# Substitutions in a nanobody designed against a bacterial helical backbone metal receptor

The starting design was a 123-residue nanobody (VHH) with no reliably predicted position on its target, a bacterial helical backbone metal receptor. All structures and binding changes described here were computed, not measured in the laboratory.

Target sequence, possibly one domain of the protein: KENLITPNPKLRACYLIWKDPYMTVGADTFIHDMLSHCGFENVFGNQLRYPVITVDDIRKANPSHLFLSSEPYPFSEKHIEALQKEFPITNIQFV

Starting nanobody: QVQLVESGGGLVQAGGSLRLSCAASGFTDGIILMGWYRQAPGKEREFVAAIITEGETTYYADSVKGRFTISRDNAKNTVYLQMNSLKPEDTAVYYCAVLIPYRTGSERAREYWGQGTQVTVSS

Computed backbone of the complex, before any changes:
Amino acid sequence: KENLITPNPKLRACYLIWKDPYMTVGADTFIHDMLSHCGFENVFGNQLRYPVITVDDIRKANPSHLFLSSEPYPFSEKHIEALQKEFPITNIQFV
Amino acid sequence: QVQLVESGGGLVQAGGSLRLSCAASGFTDGIILMGWYRQAPGKEREFVAAIITEGETTYYADSVKGRFTISRDNAKNTVYLQMNSLKPEDTAVYYCAVLIPYRTGSERAREYWGQGTQVTVSS
């Protein structure tokens, strides 16, 4: 019986660029390509441009990593704290 | 050369109305979002309202829902904030914001902010 070798699963990430409303990046963006090169799957990579998403959308997509851009939105430690309450086991960090 | 020019601020009594305007010029890339944010003395800047240009979907902070309306004139790249039933708590400097992609096919969105317009609501 042959052993099926699955590819190493990419870590699943959501990359936020804006708040109020939250906005992320789709498949046709440089950030999407950058995530792929760094070994991440963009959980919103089935969308294009800069989709508006809610906390519930992020929860349903269930990323292991949530990246907060330093621009254009000035995310800060308070935003990590708020998101960490919503996503207790997610790795949330600035990029 | 990009510019954002806010106008329409001023002094108004509680219960009154004001209409803010923000004219955006010099943008060569498509605008993703136009919005209004405000900052009261000693407080952090907070979201008021935004409109997403694709689909023209609008978003509002809970504190202004039902009182404020954001709208857009596509032909002039101008966004408006109609503020009704104003309260002293609405006193702040109101900033217009525009979000664009850095370049077509480029991956970094860029934000631009106006210089702000003062809204003062007296009791």

Numbering is sequential along each chain rather than by an antibody scheme, and residues belong to the nanobody unless marked as the target's. Each round altered the parent sequence, the best design up to that point, and only predicted improvements were carried forward.

## Round 1: P to M at position 101 and E to F at position 111

These substitutions in CDR3, the third binding loop, were predicted to weaken binding. Neither design could be placed confidently on the target, so contacts offered no explanation.

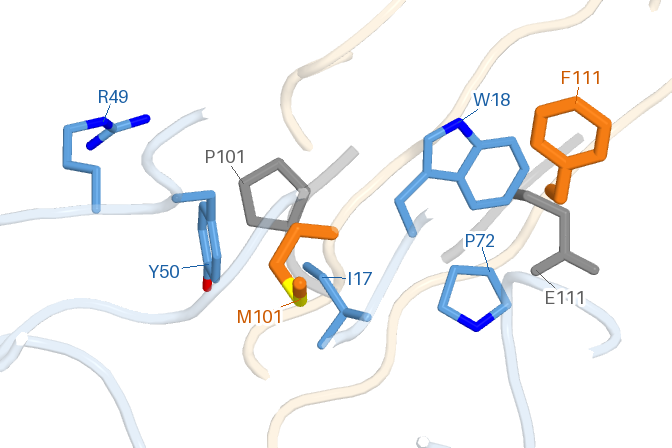
The M101 and F111 substitutions (old side chains gray, new orange), with target I17, W18, R49, Y50 and P72 in blue. Each close-up shows one of several predicted models, with close polar atoms joined by dashes; the text counts only contacts that most of the models share.

## Round 2: E to G at position 111

Glycine was predicted to strengthen binding and entered the parent sequence. The nanobody now adopted a defined pose, with G111 grazing target P72. Since glycine offers little to pack against, the gain probably came from removing bulk and charge beside a nonpolar surface, or from freeing the backbone to bend.

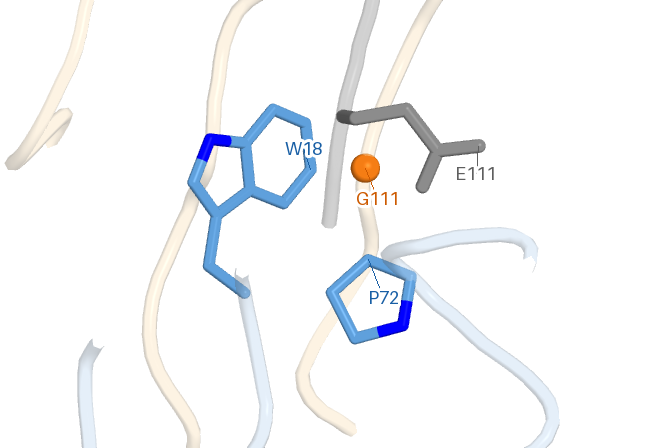
The G111 substitution, with target W18 and P72.

## Round 3: Y to S at position 102 and R to K at position 103

Predicted binding was essentially unchanged, and the pair was dropped. Y102 had rested against target I31 and made a backbone hydrogen bond to target Y50, whereas S102 only brushed the latter. Neither residue at 103 held a lasting contact. New packing between L99 and target M23 may have offset the loss.

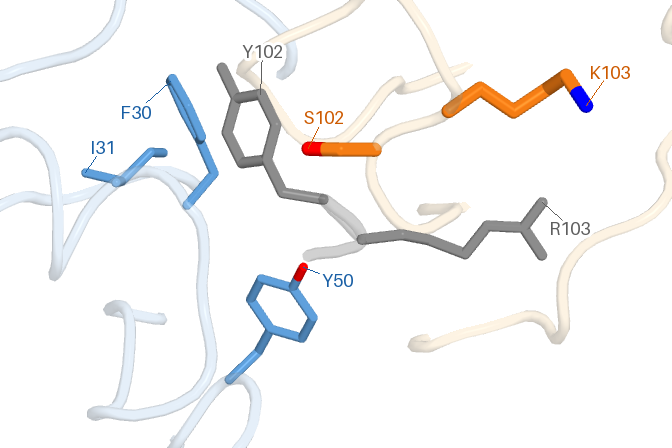
The S102 and K103 substitutions, with target F30, I31 and Y50.

## Round 4: P to Y at position 101

The tyrosine variant was predicted to bind worse. Proline had packed against target Y50, but the larger ring only skimmed target R49 and Y50, suggesting a poor fit. Y37 and E107 gained hydrogen bonds elsewhere, although E107 also approached the like charge of target D28.

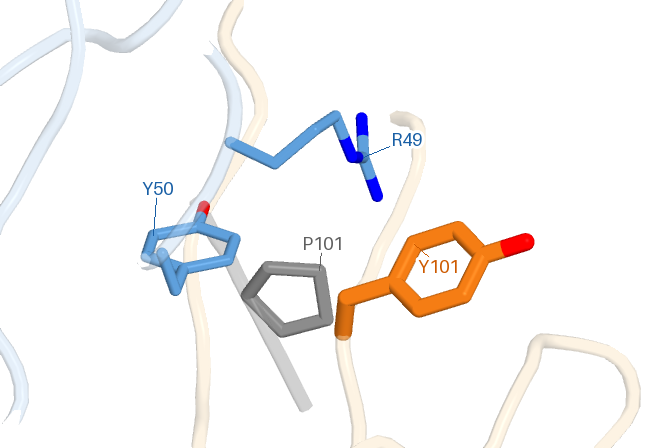
The Y101 substitution, with target R49 and Y50.

## Round 5: L to G at position 99 and R to F at position 110

Together, these CDR3 substitutions were predicted to destabilize the complex severely. L99 had lain against target W18 and P72, while R110 had only grazed target E71 and P72. The variant had no reliable pose, plausibly for want of leucine's nonpolar packing, though neither substitution was tested alone.

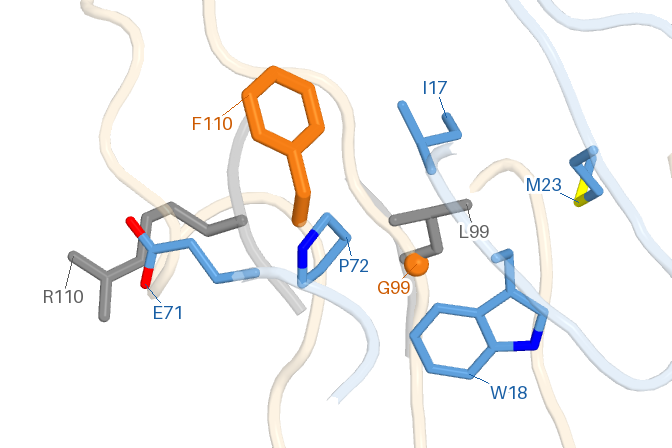
The G99 and F110 substitutions laid onto the earlier pose, with target I17, W18, M23, E71 and P72.

## Round 6: Y to I at position 102 and G to Q at position 111

Much weaker binding was predicted for this pair. The pose that had set Y102 against target I31 and G111 beside target P72 became uncertain. Glutamine may have restored the bulk removed in round 2, but isoleucine could also have contributed.

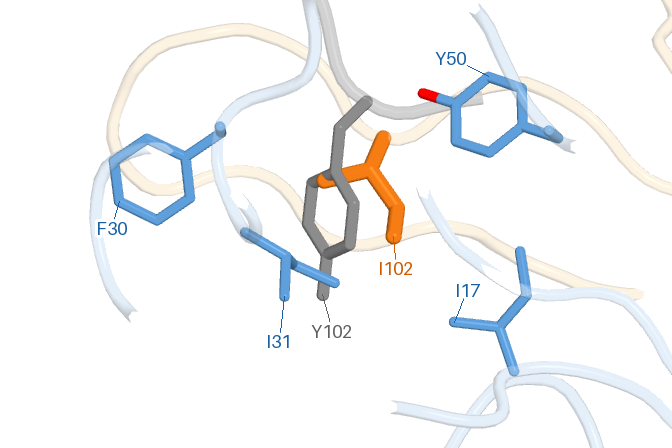
The I102 substitution, with target I17, F30, I31 and Y50.

## Round 7: P to L at position 101

Leucine was predicted to weaken binding greatly. Where proline had sat against target Y50, the variant gave no dependable arrangement. Nonpolar character alone was apparently insufficient, and leucine may have been too long or too flexible.

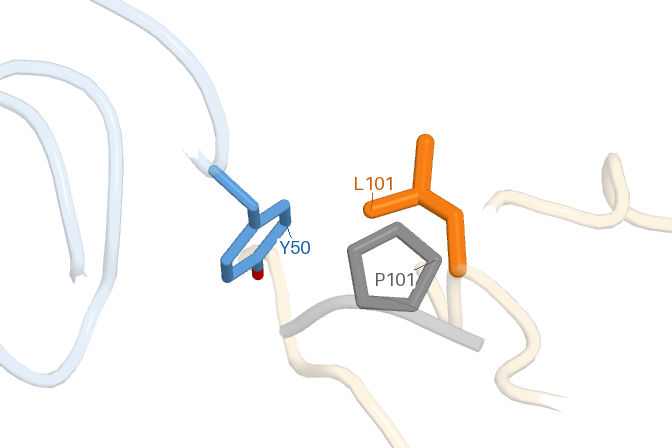
The L101 substitution, with target Y50.

## Round 8: R to Y at position 110

Tyrosine left predicted binding about the same and was not adopted. Arginine had lightly touched target E71 and P72, and tyrosine just reached the latter, consistent with a peripheral position.

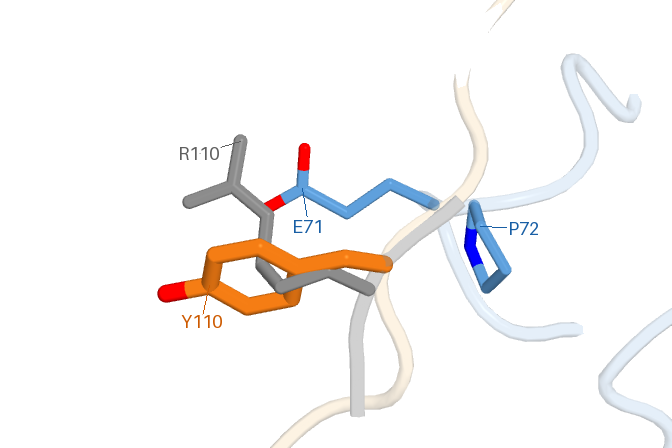
The Y110 substitution, with target E71 and P72.

## Round 9: I to E at position 52 and Y to W at position 102

This variant was predicted to bind far worse and could not be placed reliably. I52, in CDR2, had covered target M23 and V52, a nonpolar patch where burying a charge would be costly. Tryptophan might also have crowded the site by target I31, and the two effects could not be separated.

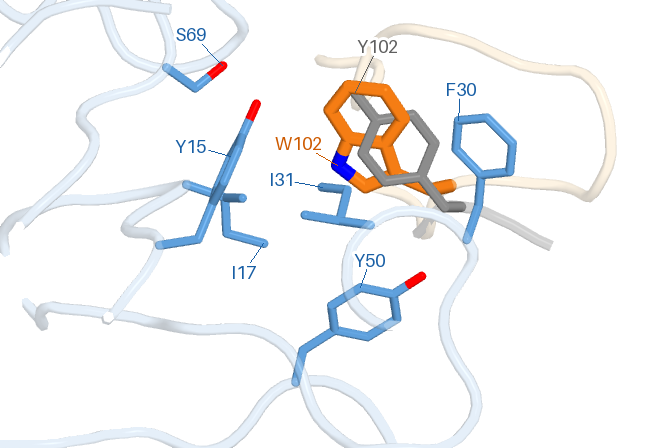
The W102 substitution, with target Y15, I17, F30, I31, Y50 and S69.

## Round 10: R to M at position 103 and A to L at position 109

These CDR3 substitutions were predicted to stabilize the complex, and both were kept. A109 had made no persistent contact, whereas leucine reached target I17, Y50 and P72. Position 103 stayed unengaged, making leucine's nonpolar packing the likelier cause. L99 also gained target M23, while Y37 and P101 lost their packing against target W18 and Y50, respectively.

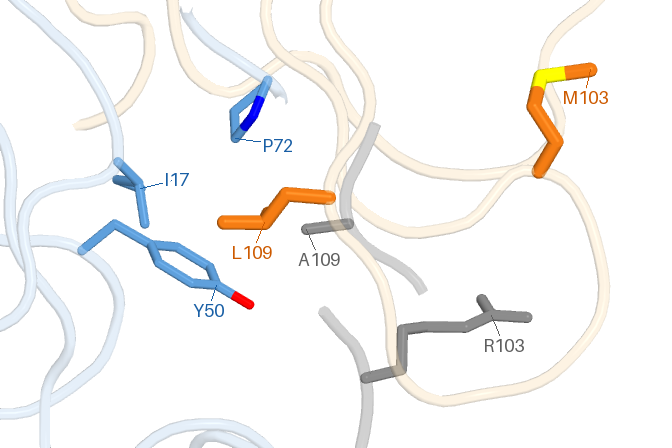
The M103 and L109 substitutions, with target I17, Y50 and P72.

## Round 11: I to S at position 32 and G to R at position 111

The pair was predicted to weaken binding sharply, leaving no trustworthy pose. I32, in CDR1, had leaned on target Y50, and G111 had skimmed target W18 and P72. Serine may have given up useful nonpolar surface, arginine may have crowded the loop, or both.

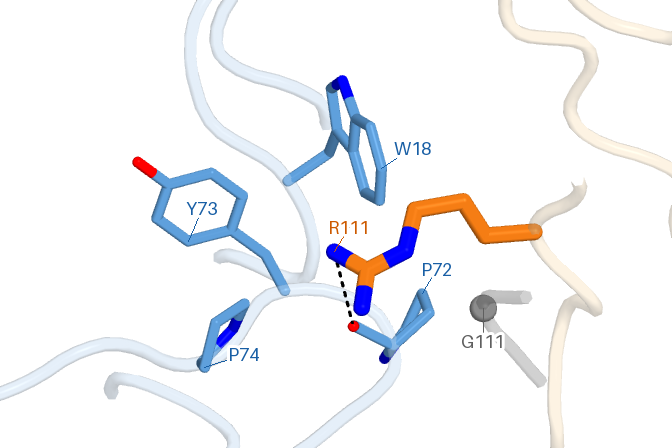
The R111 substitution, with target W18, P72, Y73 and P74.

## Round 12: L to F at position 109 and G to Y at position 111

A strongly destabilized complex was predicted with these two aromatic residues. L109 and G111 had both bordered target P72, and the variant's placement became uncertain. Either ring may have exceeded the available space.

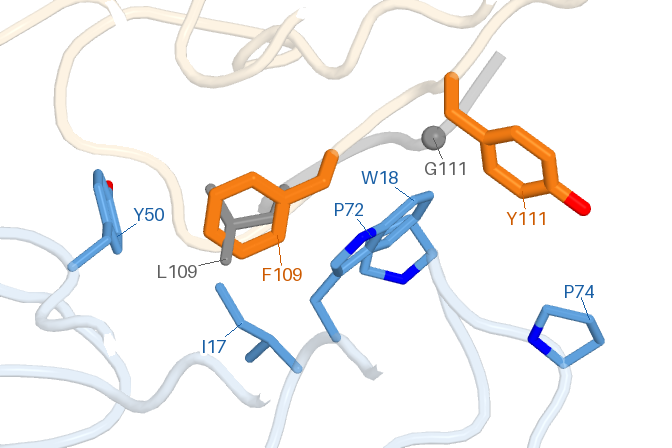
The F109 and Y111 substitutions, with target I17, W18, Y50, P72 and P74.

## Round 13: G to N at position 111

With asparagine, the nanobody was predicted to bind far worse. N111 pressed against target W18 and P72, which glycine had only brushed, but L33 in CDR1 lost its contact with target P21. Even a modest polar side chain here seemed to disturb the wider interface, so closer local contact did not mean a better fit.

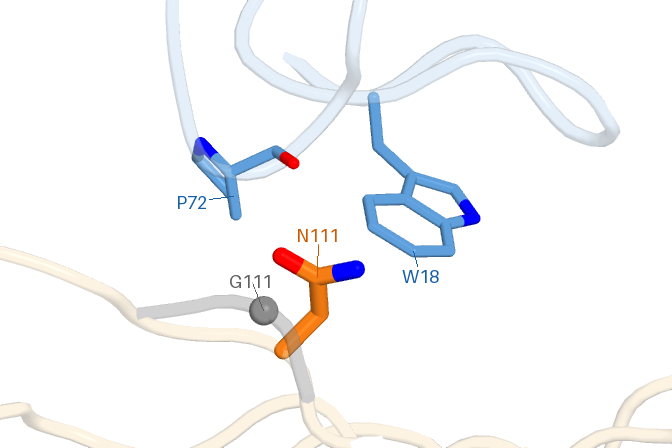
The N111 substitution, with target W18 and P72.

## Round 14: P to V at position 101

Valine was predicted to strengthen binding and was carried forward. It restored the packing against target Y50 that proline had lost in round 10. L33 also gained target M23, and E107 met target T29 and hydrogen-bonded to the backbone of target F30. A compact side chain probably fitted better than leucine or tyrosine, although those were tested in an earlier parent sequence.

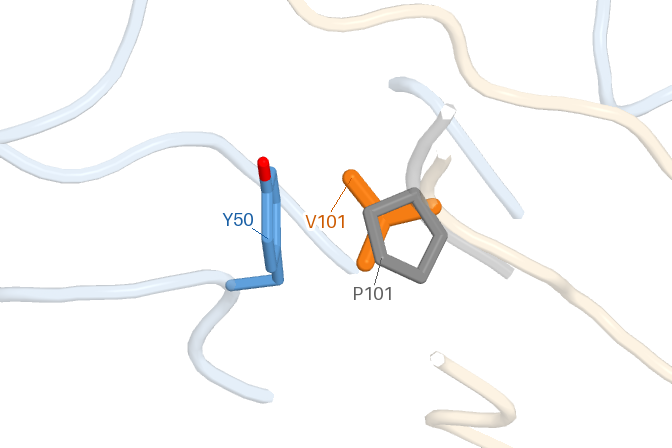
The V101 substitution, with target Y50.

## Round 15: S to R at position 106 and R to Y at position 110

The double variant was predicted to bind better and became the parent sequence. S106 had held no stable contact, whereas arginine's long side chain lay against target F30. Position 110 traded a salt bridge with target E71 for a glancing contact with target P72. The neutral result of round 8 pointed toward R106 as the source of the gain, but it was never tested alone.

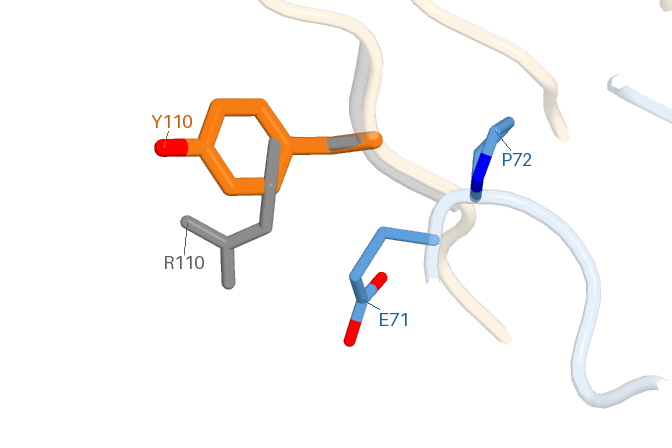
The Y110 substitution, with target E71 and P72.

## Round 16: M to R at position 103

Restoring arginine made little difference to predicted binding, so methionine stayed. M103 had not engaged the target, and R103 approached the like charge of target R49 without evident cost. This supported L109 as the main contributor in round 10.

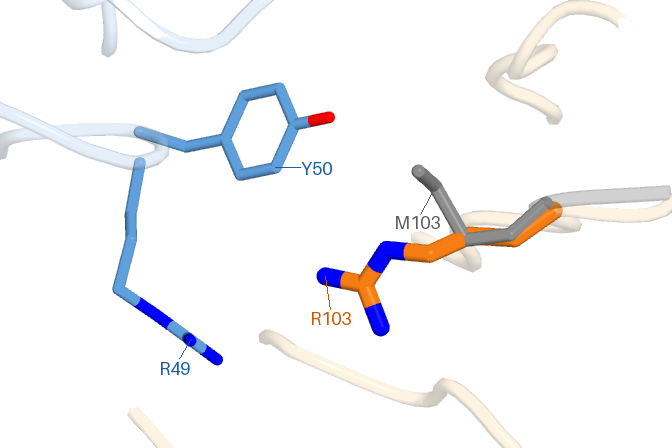
The R103 substitution, with target R49 and Y50.

## Round 17: Y to S at position 59

Serine at this CDR2 position was predicted to destabilize the complex. Tyrosine had spanned target P21 and V52, whereas serine kept no regular contact, presumably because it was too short.

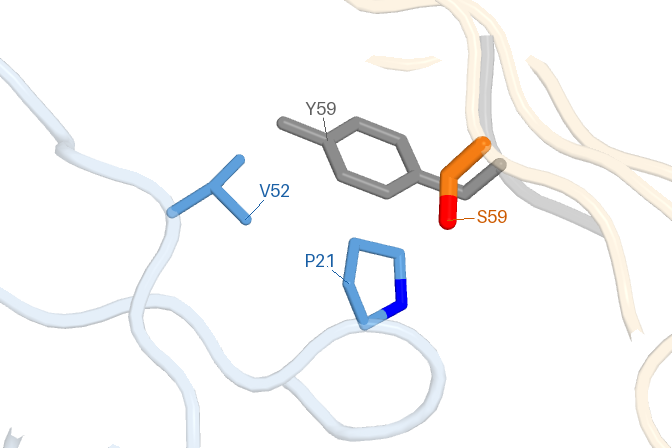
The S59 substitution, with target P21 and V52.

## The final design and the target's preferences

The best design came from round 15 and was predicted to bind far better than the start, with a confidently modelled interface. Its new residues, all in CDR3, were V101, M103, R106, L109, Y110 and G111.

Final nanobody: QVQLVESGGGLVQAGGSLRLSCAASGFTDGIILMGWYRQAPGKEREFVAAIITEGETTYYADSVKGRFTISRDNAKNTVYLQMNSLKPEDTAVYYCAVLIVYMTGRERLYGYWGQGTQVTVSS

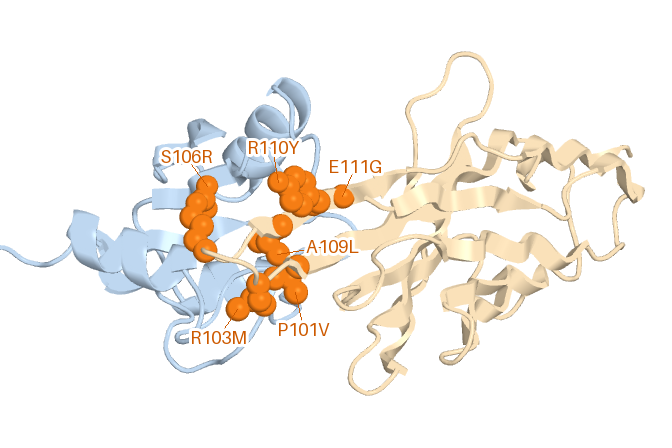
The final complex, with the target pale blue, the nanobody pale orange and side chains differing from the start as orange spheres.

The predictions favored broad coverage of the target's nonpolar and aromatic surface. L33, A97, L99 and W113 surrounded target W18, while I32, V101 and L109 met target Y50. I52 and Y59 together covered target P21, M23 and V52, and R106 and E107 engaged target F30. Framework residues, never varied, added hydrogen bonds from Y37 to target W18 and D20 and a salt bridge from E44 to target K78.

The preferred side chains were compact and nonpolar at 101, leucine at 109, aromatic at 59 and probably long at 106, with glycine at 111. Positions 103 and 110 were more tolerant. The predictions disfavored every side chain tried at 111, large residues at 101, serine at 59 and, on the weaker evidence of paired substitutions, loss of nonpolar packing at 32, 52 and 99.